# Minibinder design against a Hyphomonadaceae toxin

The target was a toxin from Hyphomonadaceae.

Target sequence: MTSLRLTDDARRDLADIRAYTLGMHGRTQADRYMRVLREGLKTLRQHPAIGYPVEDIHPGYRCYQISFHRVFYKIFDDAIAVVAILHQSQLPESQFEERGFTDPNSPPEKDQT

Starting binder sequence: DDEEEEKEQQKFASQILKQIYFQFKYKFSKGRKIDEETLKEILKDQEENFKKLSKKFLEELLKKIKKLFKYFKKLQ

Structure prediction before any mutation:
């Protein structure tokens, strides 16, 4: 069974989405939206090829949209690495540049501020 | 049993179609030409998932994908 792993950046993205939705729309809407995201990630884990390639953003990465958010991920033999969960209005290229994406099964190379 | 399997097939086909819609929308927003090569690329990207569908649901899905293709082709 394929595992799904979130990088620290992707975990932070989820927390930011929850915090934003909570502040703008209240707790009930935030809880509902986070359930939508979690169910979508479950579908992605079950069907890793369901997203589409985004080679023009970064080689080897795919995108899977859940509601208003795009999940950027890469498939390995036995895992899915989710590296970003960005609102559909965000420009993903800048986030790929800022984060310096690495193989999630490899140690982080640098930074961590 | 058979009814549950058919529901799962329908649900999965709908999920695939939704992602193809977003893939078309993504390419359109990037200013890429939506043409027959685009359709071929998209169908290739989903081949692994098409293999998981029965012939009935795959044929229905392919018809809907062609409707999406025509829609985005007209928008440009």
């Amino acid at each position: 069974m394929t595992s799904l792993r979130l990088t620290d950046d992707a975990r932070r993205d989820l927390a930011d989405i929850r915090a934003y939705t909570l502040g703008m729309h209240g707790r009930t809407q935030a809880d509902r939206y986070m359930r939508v995201l979690r169910e979508g990630l479950k579908t992605l884990r079950q069907h890793p090829a369901i997203g589409y390639p985004v080679e023009d953003i970064h080689p080897g990465y795919r995108c899977y949209q859940i509601s208003f958010h795009r999940v950027f991920y890469k498939i390995f033999d036995d895992a899915i690495a989710v590296v970003a969960i960005l609102h559909q209005s965000q420009l993903p290229e800048s986030q790929f540049e800022e984060r310096g994406f690495t193989d999630p099964n490899s140690p982080p190379e640098k930074d961590q501020t | 049993d058979d009814e549950e399997e058919e529901k799962e097939q329908q649900k999965f086909a709908s999920q695939i179609l939704k992602q193809i819609y977003f893939q078309f929308k993504y390419k359109f927003s990037k200013g890429r030409k939506i043409d027959e090569e685009t359709l071929k690329e998209i169908l290739k990207d989903q081949e692994e998932n098409f293999k998981k569908l029965s012939k009935k649901f795959l044929e229905e899905l392919l018809k809907k994908i062609k409707k999406l293709f025509k829609y985005f082709k007209k928008l440009q």

None of these binders was made or assayed, so all structures and effects on binding are predictions.

Round 1. F22W/K52S ranked lower than the starting design. On the binder's first helix, W22 lay against target Y52 and Q65 as F22 had, so the larger ring found no new partner. On the second helix, K52 had rested against target H47 and hydrogen-bonded to it, whereas the short serine made no lasting contact. That loss was a plausible cause, although the tryptophan may have contributed.

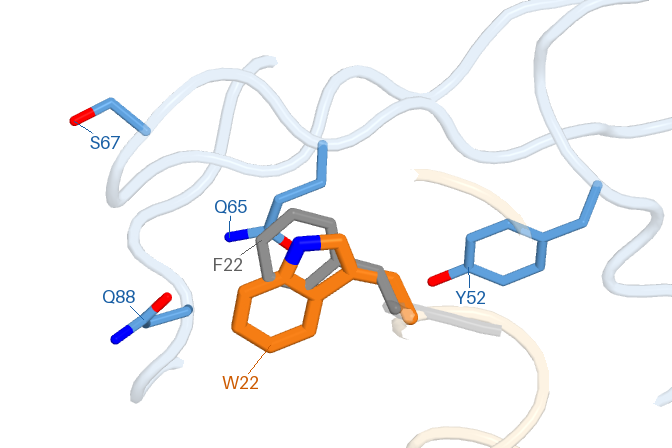
F22W beside target Y52, Q65, S67 and Q88, with the old side chain in gray, the new one in orange and target residues in blue. Only one of the repeated predictions is pictured each time, with dashes for its possible hydrogen bonds; a bond that most other predictions lack is treated as absent in the text.

Round 2. F22N/Y26R was predicted to impair binding severely relative to the start. Binder Y26, a helical turn from F22, had nestled against target Y52, V54 and I57 and hydrogen-bonded to D56. The variant could not be placed reliably on the target. Replacing both aromatic rings with polar side chains probably removed much of the cover for this largely hydrophobic patch.

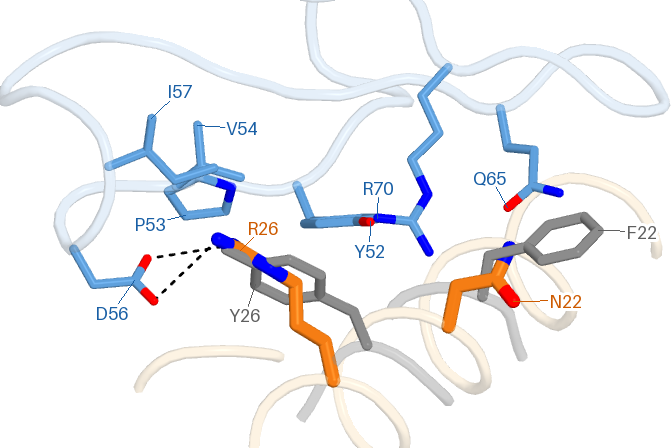
F22N and Y26R with target Y52, V54, D56, I57 and Q65.

Round 3. F12P/D45H ranked far below the starting design. Binder F12 had leaned on target H47, a contact that proline did not keep, while H45 sat against target P53 as D45 had. Proline lacks the backbone NH needed for helical hydrogen bonding, so it may also have distorted the first helix.

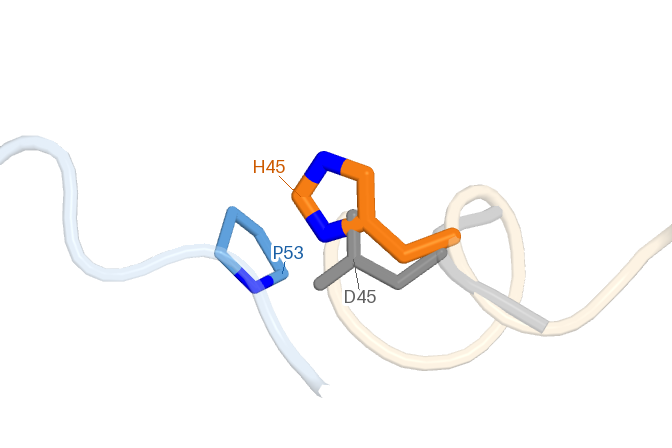
D45H next to target P53.

Round 4. With Q19W/K30H, the design was expected to be a much weaker binder than the start. Binder Q19 had fitted against target I50 and Y64 while hydrogen-bonding to the backbone of Q65, and binder K30 had formed a salt bridge with target E93. No dependable pose emerged for the variant. Tryptophan may have been too bulky for the glutamine's site, and a mostly neutral histidine would be a poor substitute in a salt bridge.

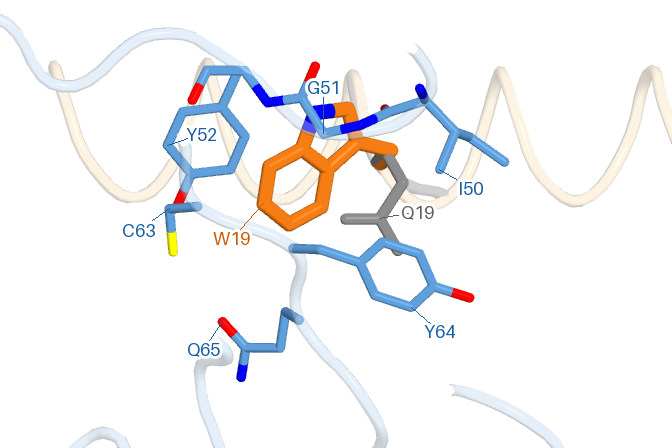
Q19W laid onto the starting design's pose, near target I50, Y52, Y64 and Q65.

Round 5. Q15H/D45M was computed to be strongly unfavorable compared with the start. On the first helix, Q15 had only grazed target T43 and I50, and histidine settled against T43. Methionine at binder position 45 kept the contact with target P53. These contacts did not explain the drop, though this round shared the loss of D45 with round 3.

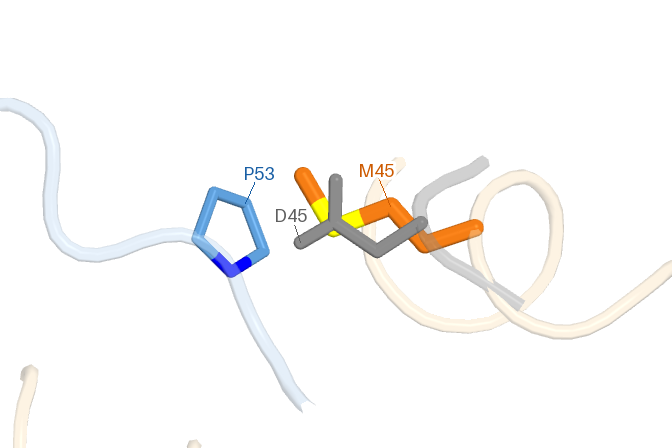
D45M alongside target P53.

Round 6. Q19L/Q23F ranked far lower than the starting design. Binder Q23 had lain against target Y52, a turn along from Q19, but the variant's placement was too uncertain to assign new contacts. Leucine could not supply the side-chain hydrogen bond that Q19 made to the target backbone, and phenylalanine may have crowded target Y52.

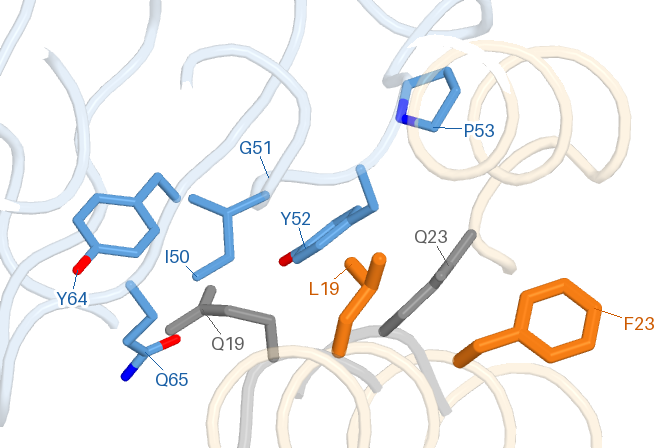
Q19L and Q23F superimposed on the starting design's pose, with target I50, Y52, P53, Y64 and Q65.

Round 7. Q19F/E48Y was predicted to impair binding greatly relative to the start. Binder E48, on the second helix, had only brushed target A49, so it had little contact to lose. The variant had no well-defined pose. The likelier culprit was the rigid ring at position 19, which could not hydrogen-bond to the backbone of target Q65.

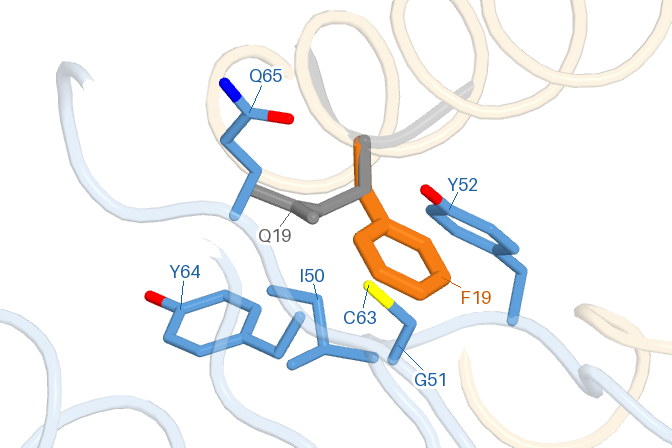
Q19F laid onto the starting design's pose, among target I50, Y52, Y64 and Q65.

Round 8. K30E/K52L was expected to give a far weaker binder than the start. Reversing the charge at binder position 30 removed the salt bridge with target E93 and put a carboxylate against target D56, where repulsion was likely. Binder L52 lost the lysine's hydrogen bond to target H47 and scarcely reached that residue. Either change could have been costly.

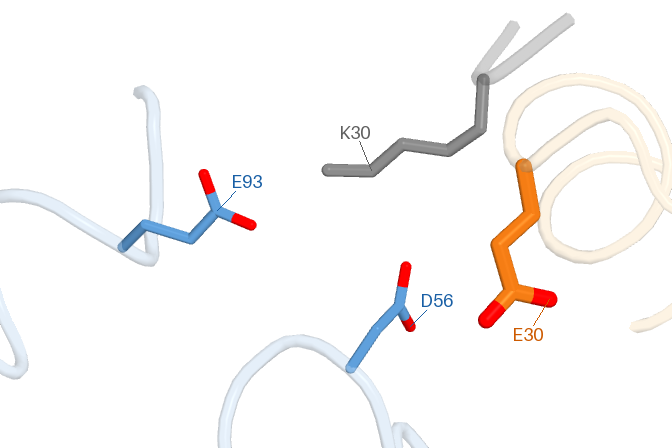
K30E with target D56 and E93.

Round 9. Q19E/Q23S ranked much lower than the starting design. Binder E19 still met target I50 and Y64 and hydrogen-bonded to the Q65 backbone, and S23 still touched target Y52. Binder D45 even gained a salt bridge with target R62, and binder Q46 a hydrogen bond to the backbone of target A49. The contacts did not account for the result. One possibility was the cost of stripping water from a charged group at position 19.

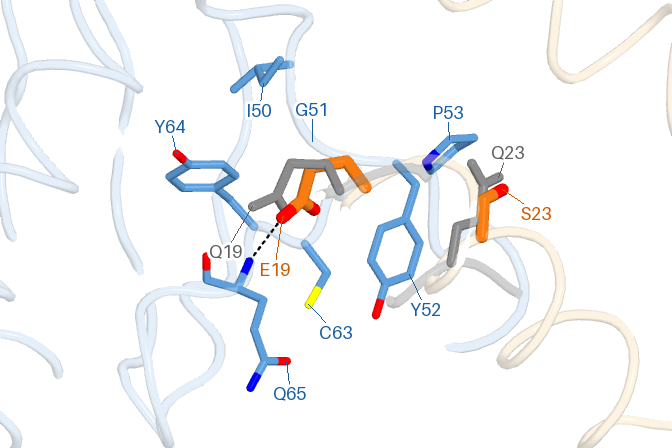
Q19E and Q23S near target I50, Y52, P53, Y64 and Q65.

Round 10. Q19Y/F22T was computed to be highly unfavorable, leaving the start as the running best. The variant could not be positioned with confidence. Tyrosine may have fitted poorly where glutamine had lain against target I50 and Y64, while the small, branched threonine probably could not reproduce the contact of F22 with target Y52 and Q65.

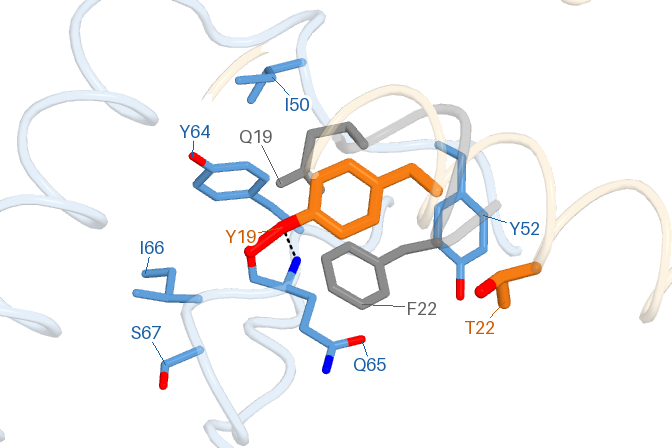
Q19Y and F22T with target I50, Y52, Y64, Q65 and S67.

Round 11. F22Y/K30R was predicted to improve binding and became the running best. Binder Y22 kept the ring's contacts with target Y52 and Q65. R30 retained the salt bridge with target E93, added one with target D56 and lay against that residue. Arginine's broad charged group plausibly suited these acidic neighbors, although its effect was not separated from the tyrosine's. Binder D45 also paired with target R62, and binder Q46 hydrogen-bonded to the backbone of target A49, but the same gains had not rescued round 9.

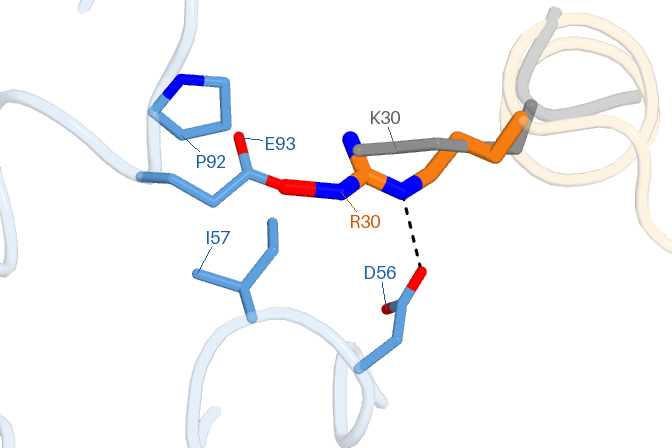
K30R with target D56, I57, P92 and E93.

Round 12. Q19L/N49V, added to F22Y/K30R, ranked far below the running best. Binder L19 touched target I50, G51, Y52 and Y64 but lost the hydrogen bond to the Q65 backbone. On the second helix, V49 sat against target A49 and I50 without the asparagine's bond to the A49 backbone. Binder Q46 came to rest on target I50, while Y22 lost contact with target Y52. Wider nonpolar contact apparently did not make up for these losses.

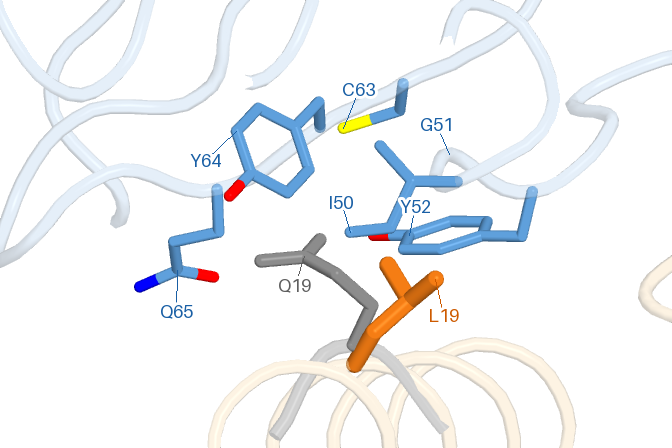
Q19L among target I50, G51, Y52, Y64 and Q65.

Round 13. F12W/Q15I was expected to make a weaker binder than the running best. Binder W12 kept the contact with target H47 and also reached I50, as did I15. Binder N49 shifted its packing from target A49 to I50, while binder Q19 lost its contact with I50 and binder Q46 its hydrogen bond to that residue's backbone. The added bulk may have displaced more useful interactions around target I50.

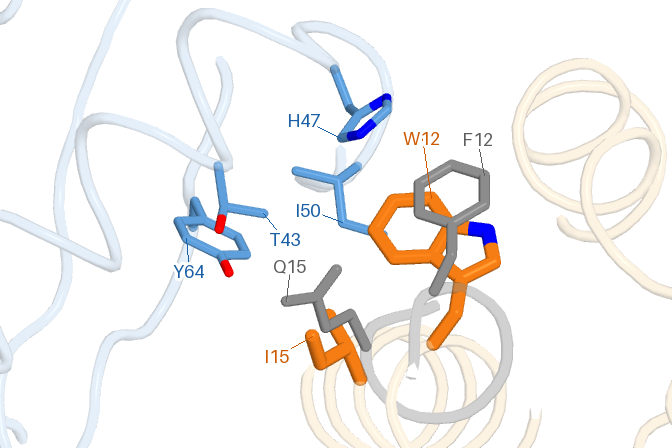
F12W and Q15I beside target T43, H47, I50 and Y64.

Round 14. Y22M/N49D ranked about level with the running best and was not kept. Binder M22 lay against target Y52 and Q65, suggesting that a flexible nonpolar chain could stand in for the ring. D49 hydrogen-bonded to the backbone of target I50 instead of A49, and binder Q46 lost its own bond to I50. Binder Q19 gained packing against target Q65, while R30 lost packing against target D56. The gains and losses may have canceled.

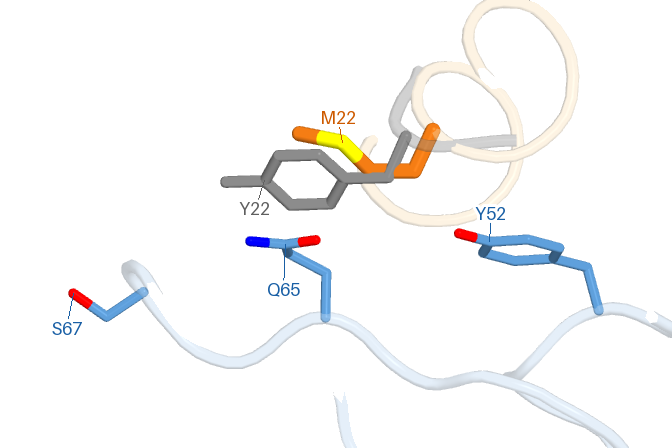
Y22M with target Y52, Q65 and S67.

Round 15. Q19I/N49F was predicted to impair binding sharply compared with the running best. Both original amide side chains had hydrogen-bonded to the target backbone, at Q65 and A49 respectively, and neither replacement could do so. No reliable pose was found, but the outcome echoed round 12, where the same binder positions had become nonpolar.

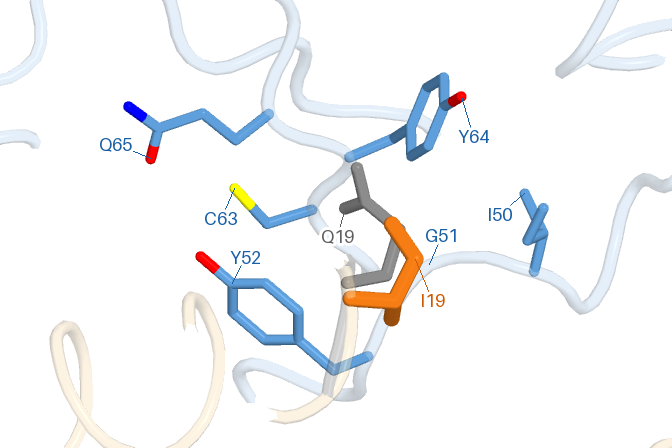
Q19I near target I50, Y52, Y64 and Q65.

Round 16. E8K/Q23N ranked higher than the running best, and both substitutions were carried forward. Binder position 8 made no persistent target contact before or after, and the shorter N23 touched target Y52 as Q23 had. Binder R30 lost packing against target D56, binder R32 lost a salt bridge to the same residue, and binder N49 eased away from target A49. The contacts therefore offered no explanation for the gain, which could have come from either substitution.

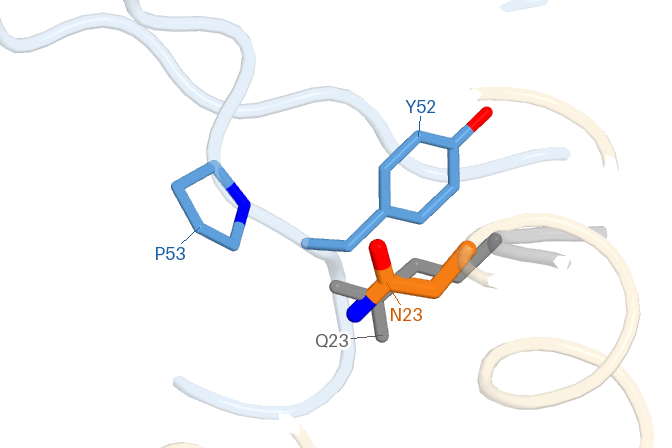
Q23N next to target Y52 and P53.

Round 17. N49P/E59K was computed to be roughly neutral against the running best and was not adopted. By then binder N49 only skimmed target H47, A49 and I50, and proline rested against A49. Position 59, on the binder's third helix, had no stable target contact with either charge. Proline may have been tolerated because the asparagine was contributing little.

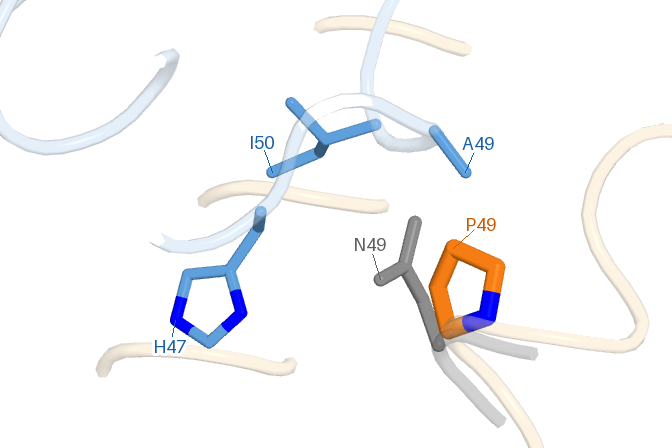
N49P with target H47, A49 and I50.

The best design overall came from round 16 and carried E8K/F22Y/Q23N/K30R. It ranked far higher than the start, and its interface was predicted with confidence.

Final binder sequence: DDEEEEKKQQKFASQILKQIYYNFKYKFSRGRKIDEETLKEILKDQEENFKKLSKKFLEELLKKIKKLFKYFKKLQ

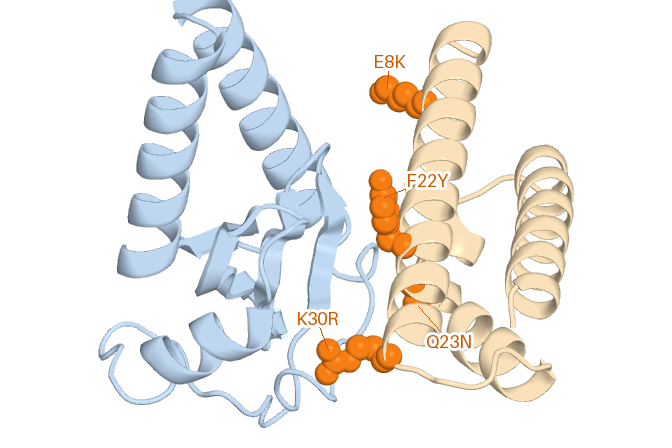
The final complex, with the target in pale blue, the binder in pale orange and side chains that differ from the start as orange spheres.

The predictions favored a binder built around glutamine at position 19, lying against target I50, Y64 and Q65 and hydrogen-bonding to the Q65 backbone. Every aromatic, aliphatic or acidic replacement ranked far lower, although each came with a second substitution. Around target Y52, they favored a sizable hydrophobic side chain at binder position 22 (tyrosine, with methionine apparently tolerated), an amide at 23, and tyrosine at 26, which also reached target V54, D56 and I57. At position 30 they favored a positive charge, with arginine bridging target D56 and E93.

In the best design, the second helix supplied D45 against target P53 and R62, and Q46 hydrogen-bonded to the target backbone at A49, I50 and G51. Binder F12 and K52 engaged target H47, while binder position 49 appeared more permissive. With the caveat that no substitution was tried alone, the predictions argued against replacing binder Q19, D45 or K52, putting small polar residues at 22, removing the positive charge at 30, placing proline at 12, or adding bulk around target I50 at the expense of backbone hydrogen bonds.